Recognition of a PIN domain-containing protein by a nanobody

A proline in a surface loop of the target, a PIN domain-containing protein, stood out at this site, lying against a cluster of the nanobody's aromatic rings. All structures and binding outcomes described here were predicted by computation, and none came from an assay.

Target sequence: MDNRVFLDTNYFIDAIHRKPEKNILEALIGYAAYVSPISVPIYCYLFKIEVPNDNLSIQIEKFRFVDLTREILEKAVSGPTKDLEDNIQLHSAAEAECDYFLTNDEELLKMKFFGKTKIASKLSDNYS

Starting nanobody sequence: EVQLVESGGGLVQAGGSLRLSCVASGITKNGYMDAWYRQPPGNERDWVATINDNETYYADSVKGRFTVSRDNAKNTLYLQMNSLEPEDTATYYCWDPRRSIWGQGTLVTVSS

Backbone model:
């Protein structure tokens, strides 16, 4: 029913902070947008965002979060890539049954799919 | 538990062909293996090919030479490897993304 999209950490950061000119949030209108909880502390570490933070709270509300369970972590440790963070996010997208996994990571893009989730750099059906 | 077992590897001369199989087994026969990877000696495990329903995708290094296919009735994933080159020497693994499990691997050695 819903078109579900998962954003990797960099795509999430681009959406809420780094790349406002790409209008990523506007392109997500009509989709259920998912992220991993790990993306938030990574963002805060990279950009020295301190908490409490009202703007961060507002941005978080725009997304659905896939709980980082022990099961997801155990799967991520096993693969398929050498990068645990990428694996956590791929398995999170699959757990949430996302149709798309949005990333600009060229190595992930070469894989084309993770299970039924398509790995893409943009949503093909969206003009905005 | 589901186990993935690859077979069909071996020693072959350059220009030759091999067909790899990966069979899913266990109480449930719902194998979701959809991809082949390979690990050359002393190197990282690299993606080779993926099948998604009727669509197939390949790493540039194998495009045109390798063909991935799946027989759901037999719960088996295949990799047909033609025009083999010494650079194709590796242990080949099948991958089930849903269960996050690998097969045991099957060694392919291509001699020049």
């Amino acid at each position: 029913m819903d078109n579900r999209v998962f954003l990797d950490t960099n795509y999430f950061i681009d959406a809420i902070h780094r790349k406002p000119e790409k209008n990523i949030l506007e392109a997500l209108i009509g989709y259920a947008a998912y992220v991993s909880p790990i993306s938030v502390p990574i963002y805060c570490y990279l950009f020295k965002i301190e908490v409490p933070n009202d703007n961060l709270s507002i941005q978080i509300e725009k997304f659905r979060f896939v709980d980082l369970t022990r099961e997801i972590l155990e799967k991520a440790v096993s693969g398929p890539t050498k990068d645990l963070e990428d694996n956590i996010q791929l398995h999170s997208a699959a757990e949430a049954e996302c149709d798309y996994f949005l990333t600009n990571d060229e190595e992930l893009l070469k894989m084309k799919f993770f299970g039924k989730t398509k790995i893409a750099s943009k949503l093909s059906d969206n003009y905005s | 538990e589901v186990q993935l077992v690859e077979s069909g590897g071996g020693l072959v001369q350059a220009g030759g062909s091999l067909r790899l199989s990966c069979v899913a087994s266990g109480i449930t026969k719902n194998g979701y293996m959809d991809a082949w990877y390979r690990q050359p000696p002393g190197n990282e495990r690299d993606w080779v090919a993926t099948i998604n329903d009727n669509e197939t995708y390949y790493a540039d290094s194998v495009k045109g030479r390798f063909t991935v296919s799946r027989d759901n009735a037999k719960n088996t994933l295949y990799l047909q490897m033609n025009s083999l080159e010494p650079e194709d020497t590796a242990t080949y693994y099948c991958w089930d993304p849903r269960r996050s499990i690998w097969g045991q691997g099957t060694l392919v050695t291509v001699s020049s």

Numbering runs sequentially along each chain, without an antibody scheme. The proline, target Pro80, met binder Tyr37 and Trp102 of the framework and Trp95 of CDR3. Other CDR3 residues reached the target's helical Lys75 and His91, while CDR2 and binder Pro97 lay along the target loop from Lys112 to Lys116. Each mutant was compared with the parent sequence, meaning the best design up to that point.

Changing Trp95 to Met and Arg98 to Ser, both in CDR3, seemed to hurt predicted binding badly. Trp95 had rested against target Gly79 and Pro80, and Arg98 had hydrogen-bonded through its backbone to target Lys75. The mutant could not be placed reliably. Since serine retains that backbone, loss of the flat ring against the proline was the likelier cause, although neither change was made alone.

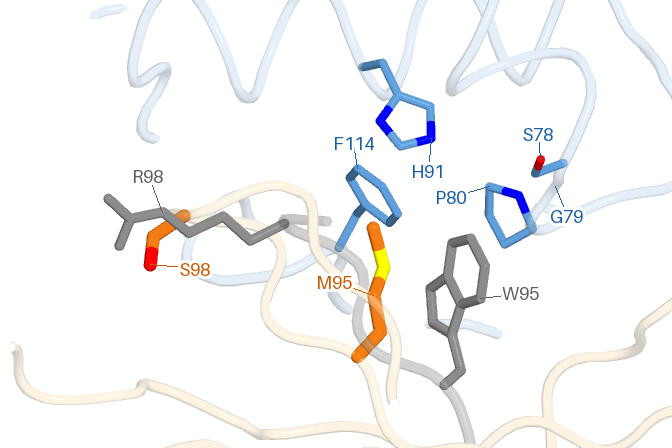
Trp95 to Met and Arg98 to Ser near target Gly79, Pro80 and His91, with old side chains gray, new ones orange and target residues blue. Each close-up shows one of several predicted models, with close polar atoms joined by dashes; some don't hold up in repeat predictions, and the text doesn't count them.

When CDR3 took on Arg98 to Trp and Ser100 to Gln, engagement was predicted to be severely impaired. Ser100 had lain against target Lys75, hydrogen-bonding to its backbone and to target His91, and no dependable complex emerged for the mutant. Glutamine may have been too long for a space that suited serine.

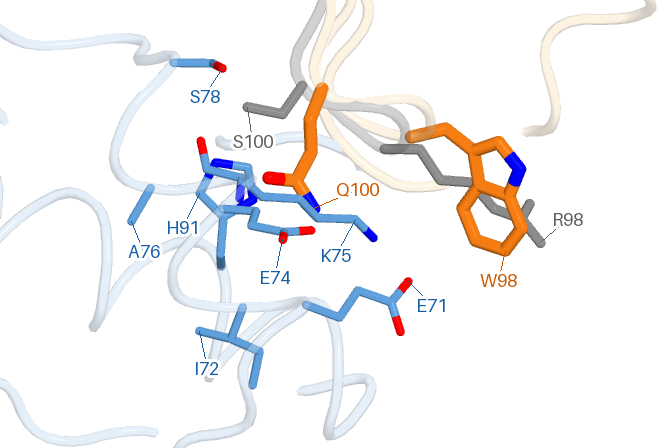
Arg98 to Trp and Ser100 to Gln, overlaid on the parent's pose near target Lys75, Ser78 and His91.

Asp34 to Glu in CDR1, with Tyr57 to Asn in CDR2, was likely a setback. The longer Glu34 settled against target Gly115, which aspartate had only grazed. Tyr57 had covered target Lys112 and Phe113, whereas Asn57 reached only the lysine, and binder Glu55 now met the phenylalanine. The new contacts were perhaps a poor exchange for an aromatic ring against Phe113.

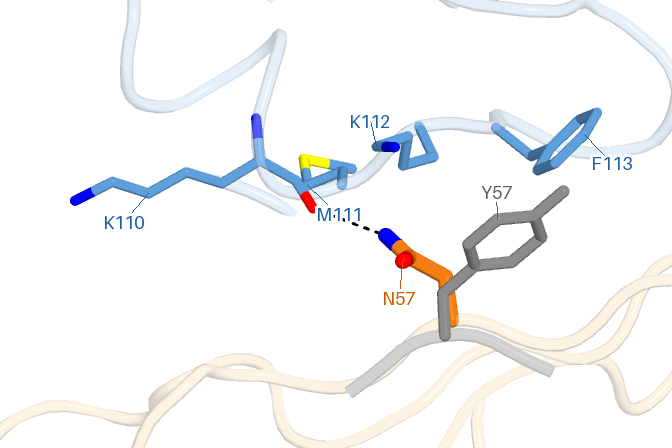
Tyr57 to Asn beside target Met111, Lys112 and Phe113.

The Asn52 to Ser mutant, modelled with the target, seemed no different as a binder. This CDR2 position leaned on target Phe113 both before and after, which suggested that a smaller polar side chain served equally well in this arrangement.

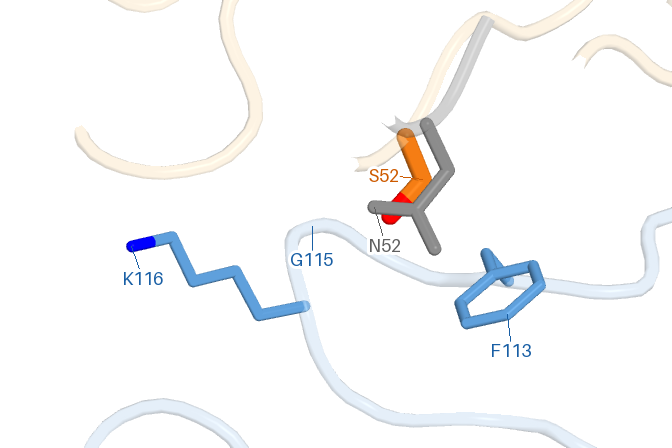
Asn52 to Ser beside target Phe113, Gly115 and Lys116.

With Asn52 to Glu in CDR2 and Arg99 to Leu in CDR3, binding was expected to fall far below that of the parent sequence. Asn52 had touched target Phe113, while Arg99 had only brushed target Lys75. A carboxylate beside a phenyl ring could be costly to strip of water, but the mutant's position was too uncertain to show which change mattered.

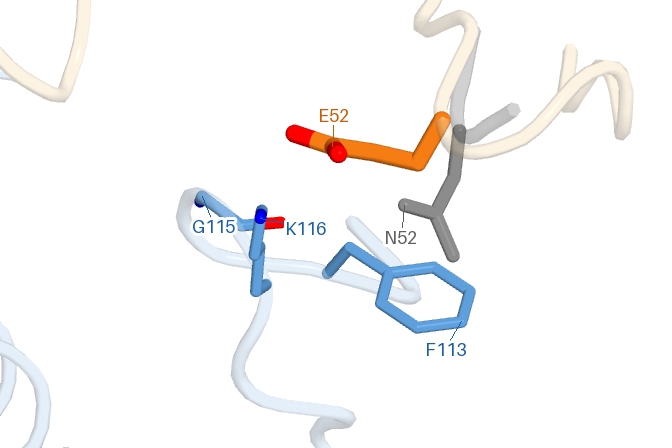
Asn52 to Glu, overlaid on the parent's pose near target Phe113, Gly115 and Lys116.

Pairing Asp34 to Glu with Tyr57 to Arg seemed to weaken computed binding sharply. No convincing arrangement replaced the one in which Tyr57 lay across target Lys112 and Phe113. The same Glu34 had accompanied a milder loss with Asn57, so arginine appeared the poorer occupant, possibly because its positive charge approached a lysine-rich target loop.

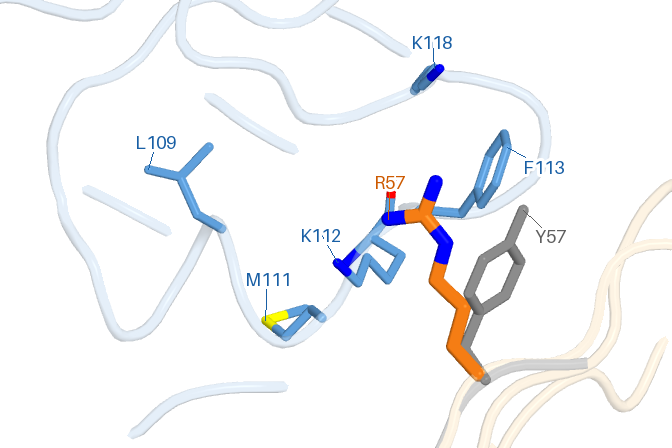
Tyr57 to Arg, overlaid on the parent's pose near target Lys112, Phe113 and Lys118.

Once the binder carried Asp34 to Arg and Pro97 to Ala, its hold on the target was predicted to be greatly impaired. Pro97 in CDR3 had fitted against target Phe114 and Gly115, and Asp34 had skirted the same glycine. The mutant found no well-defined position. Alanine offered less nonpolar surface and arginine reversed a charge, and either might have been responsible.

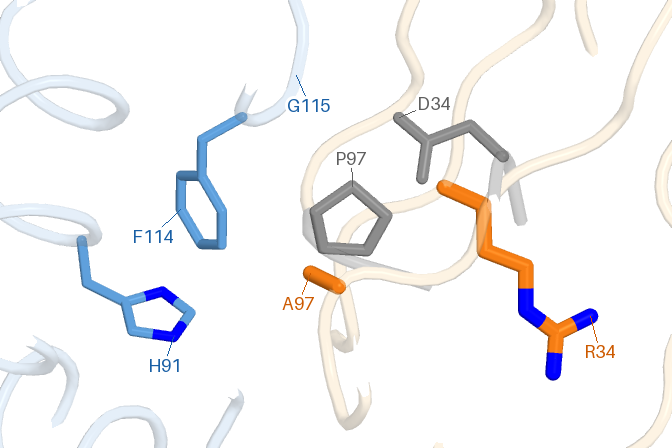
Asp34 to Arg and Pro97 to Ala near target His91, Phe114 and Gly115.

Arg98 to Leu was likely a wash. Leucine kept the hydrogen bond to target Lys75, since that bond came from the binder's main chain. The arginine side chain therefore seemed dispensable, which pointed toward positions 95 and 100 in the earlier mutants that had also altered Arg98.

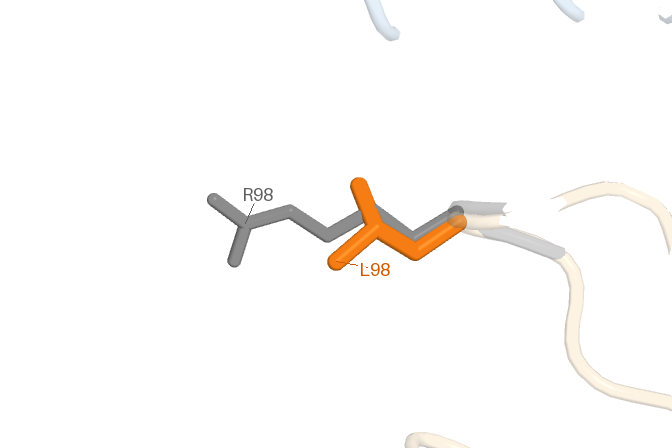
Arg98 to Leu, with no target residue near enough to be drawn.

The mutant combining Tyr58 to Ser in CDR2 with Pro97 to Ile in CDR3 was modelled as a stronger binder. Tyr58 had made no lasting contact, but Ser58 formed a backbone hydrogen bond to target Lys112. Ile97 set its branched hydrocarbon against target Phe114 and gave up the contact with Gly115. Nearby, binder Asp60 gained a salt bridge to target Lys112 as Tyr57 left that lysine, and binder Asn52 moved from target Phe113 to Lys116. The gain could have come from nonpolar packing, from the resettled CDR2, or from both. The two changes entered the parent sequence.

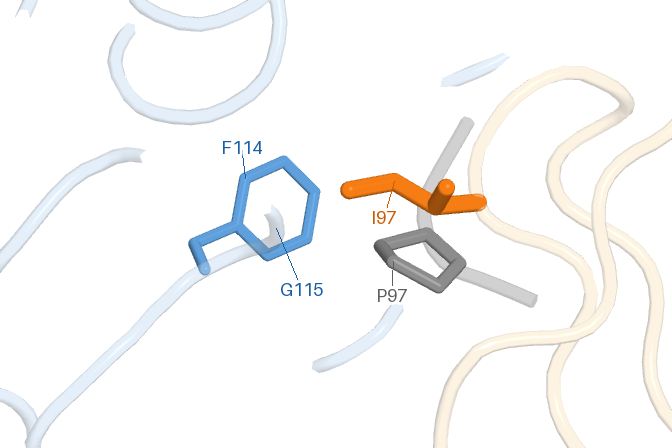
Pro97 to Ile beside target Phe114 and Gly115.

With Asn52 to Phe and Tyr57 to Leu, binding was expected to drop steeply relative to this new parent. Asn52 had rested on target Lys116 and Tyr57 on target Phe113, and the mutant yielded no trustworthy complex. A bulky ring may have crowded position 52, or leucine may have matched the phenylalanine less well than tyrosine had.

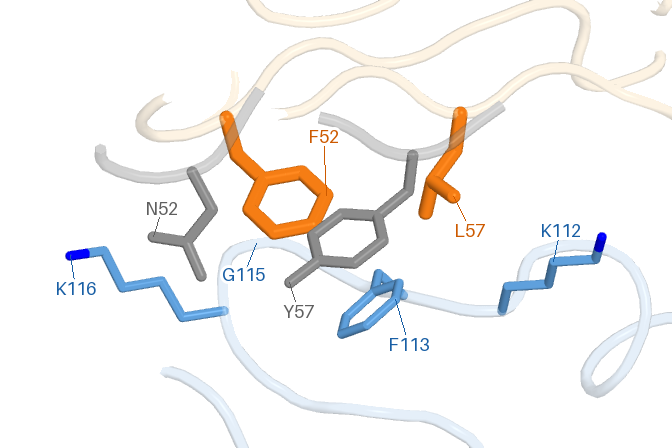
Asn52 to Phe and Tyr57 to Leu near target Lys112, Phe113 and Lys116.

Asn52 to Ser, now made alongside Ser58 and Ile97, seemed to hurt predicted binding. Asparagine had packed against target Lys116, whereas serine scarcely reached that residue or Gly115. The same change had been neutral when position 52 faced target Phe113, so the cost of a shorter side chain apparently depended on which neighbour it had to reach.

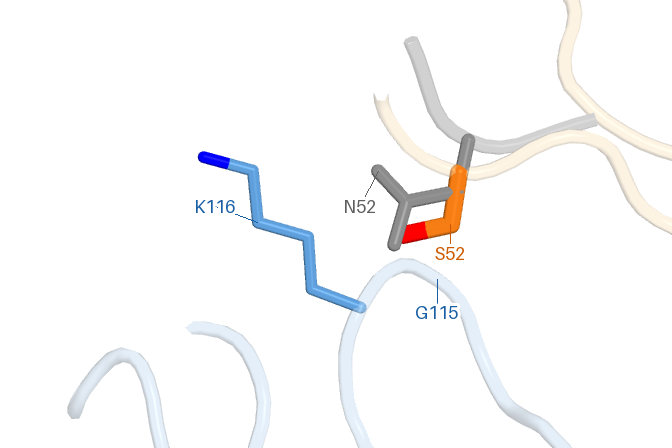
Asn52 to Ser beside target Gly115 and Lys116.

When CDR2 took on Asn52 to Gln and Tyr57 to Phe, engagement was computed to be impaired. Gln52 kept target Lys116 and added Gly115, and Phe57 stayed on target Phe113. These contacts did not explain the loss, and the effect of the longer amide could not be separated from that of the missing hydroxyl.

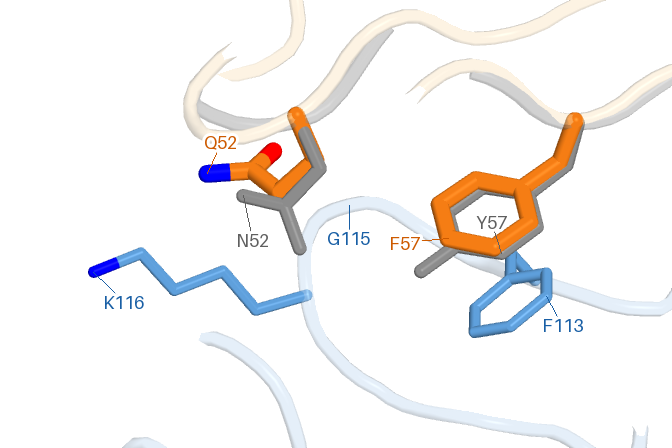
Asn52 to Gln and Tyr57 to Phe near target Phe113, Gly115 and Lys116.

Ser58 to Thr likely made little difference to predicted binding. Threonine preserved the backbone hydrogen bond to target Lys112, and its extra methyl group found no new partner. As at position 98, a main-chain contact tolerated a different side chain.

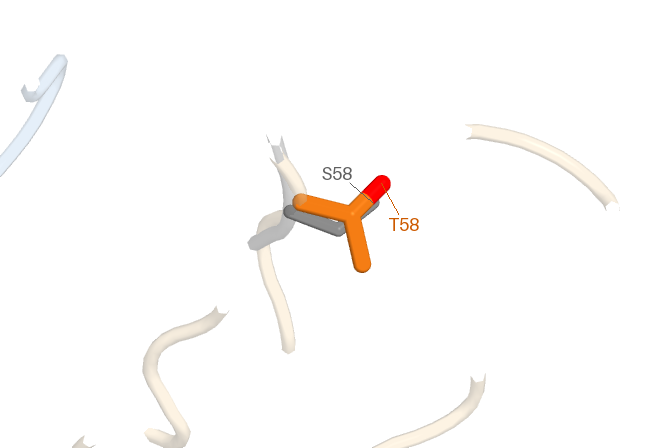
Ser58 to Thr, with no target residue close enough to appear.

The Asp34 to Lys mutant, modelled in complex, seemed a far weaker binder. Although Asp34 had made only glancing contact with target Gly115, this single change left the nanobody without a reliable placement. Reversing the charge may have created repulsion from the lysines of that target loop, or disturbed the binder's own loops. Either reading agreed with the earlier mutant bearing Arg34.

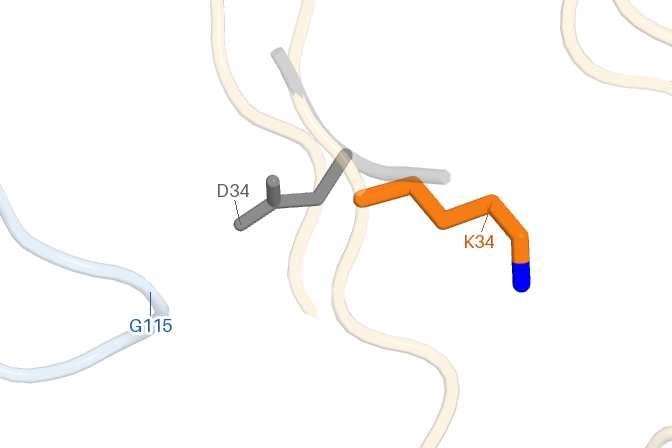
Asp34 to Lys beside target Gly115.

With Tyr32 to Glu in CDR1 and Ser100 to Ala in CDR3, binding was expected to increase. Ala100 remained against target Lys75 and, though it lost serine's hydrogen bonds to Lys75 and His91, made a backbone hydrogen bond to target Ser78. Binder Trp95 also came to rest on Ser78, suggesting that CDR3 had settled more snugly. Position 32 had no stable target contact before or after, but its new negative charge might have complemented the site's lysines from a distance. Neither change could be credited alone, and both were carried forward.

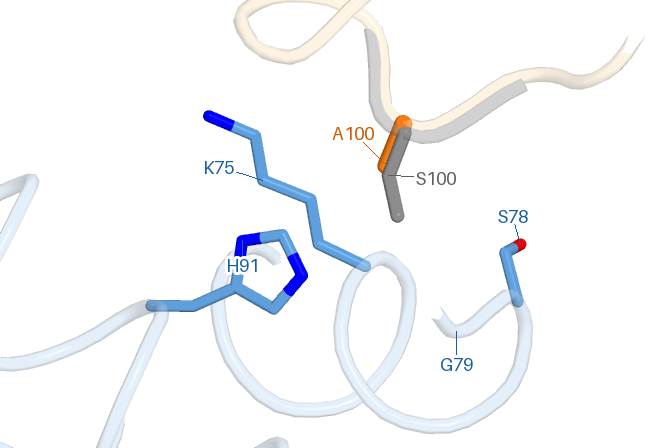
Ser100 to Ala among target Lys75, Ser78, Gly79 and His91.

When the binder took on Ile97 to Trp, its engagement was predicted to be enhanced. Isoleucine had met only target Phe114, while the broad indole spanned Phe114, Gly115 and the target's helical Ala94. Binder Asn52 returned from target Lys116 to Phe113, and Tyr57 regained target Lys112, which lost its contact with binder Trp47 and its hydrogen bond with Ser58. Wider coverage of the nonpolar patch presumably outweighed those losses, and Trp97 joined the parent sequence.

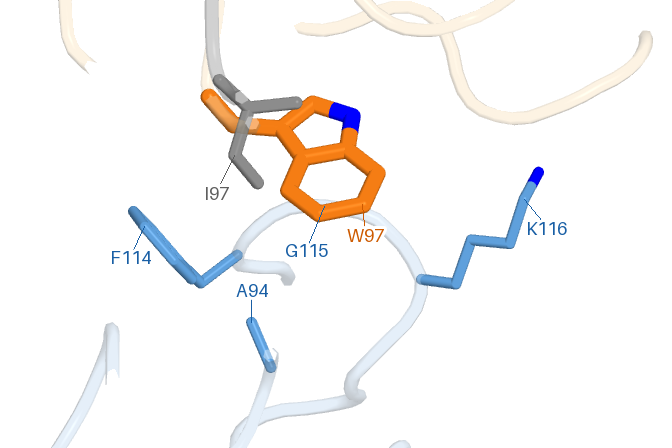
Ile97 to Trp beside target Ala94, Phe114 and Gly115.

Asn52 to Asp together with Ala100 to Ile was likely a major setback. In the parent these residues had touched target Phe113 and Lys75 respectively, but the mutant's contacts could not be assigned with confidence. Aspartate may have brought an unwelcome charge to the phenyl ring, or isoleucine may have overfilled position 100, echoing the earlier mutants with Glu52 and Gln100.

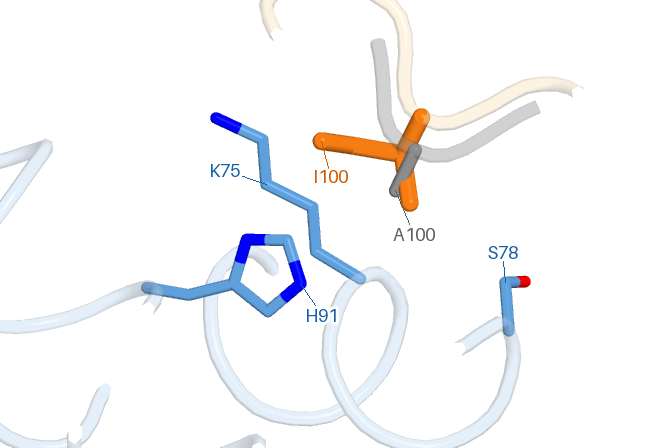
Ala100 to Ile near target Lys75, Ser78 and His91.

The Arg98 to Trp mutant was modelled as binding about as well as its parent, and the change was not kept. The backbone hydrogen bond to target Lys75 persisted, and the large ring gained no contact. This cast further suspicion on Gln100 in the earlier mutant containing Trp98, although the parent had changed since then.

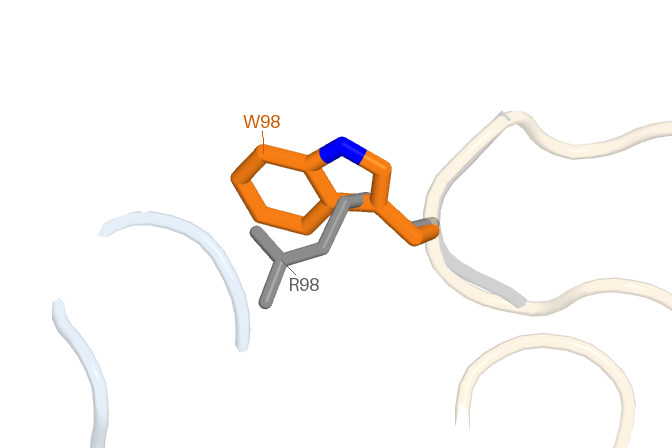
Arg98 to Trp, with no target residue within drawing range.

The best design overall carried Tyr32 to Glu, Tyr58 to Ser, Pro97 to Trp and Ser100 to Ala. It was predicted to bind far better than the starting nanobody, through a confidently modelled interface.

Final nanobody sequence: EVQLVESGGGLVQAGGSLRLSCVASGITKNGEMDAWYRQPPGNERDWVATINDNETYSADSVKGRFTVSRDNAKNTLYLQMNSLEPEDTATYYCWDWRRAIWGQGTLVTVSS

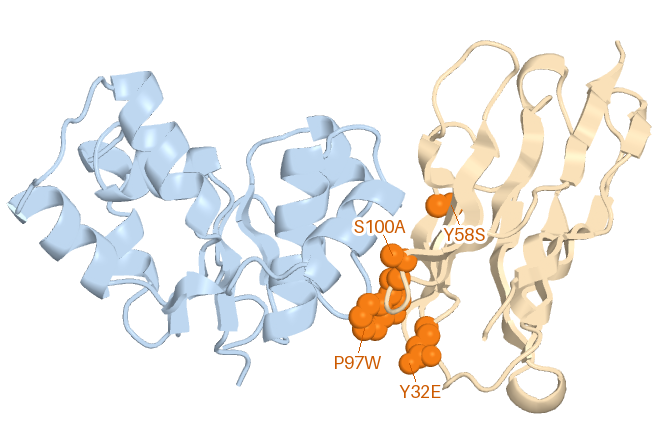
The whole final complex, with the target pale blue, the binder pale orange and side chains that differ from the start as orange spheres.

The predictions favored a binder that laid aromatic rings over both target loops. Binder Tyr37, Trp95 and Trp102 gathered around target Pro80, Tyr57 covered target Lys112 and Phe113, and Trp97 spread over target Ala94, Phe114 and Gly115. Tryptophan at 97 was the only gain traced to a single change. Around this core, binder Trp47 met target Lys110 and Met111, and binder Glu44 and Asp53 formed salt bridges with target Lys82 and Lys116 respectively, though these positions were never varied.

Between the rings, the predictions favored modest side chains on the binder: aspartate at 34, asparagine at 52 and a small residue such as alanine at 100. Position 98 worked through its backbone and accepted arginine, leucine or tryptophan, while 58 accepted serine or threonine. The clearest thing to avoid was a positive charge at 34. On the less direct evidence of paired changes, the predictions also disfavored acidic or bulky residues at 52, larger residues at 100, and replacement of Trp95 or Tyr57.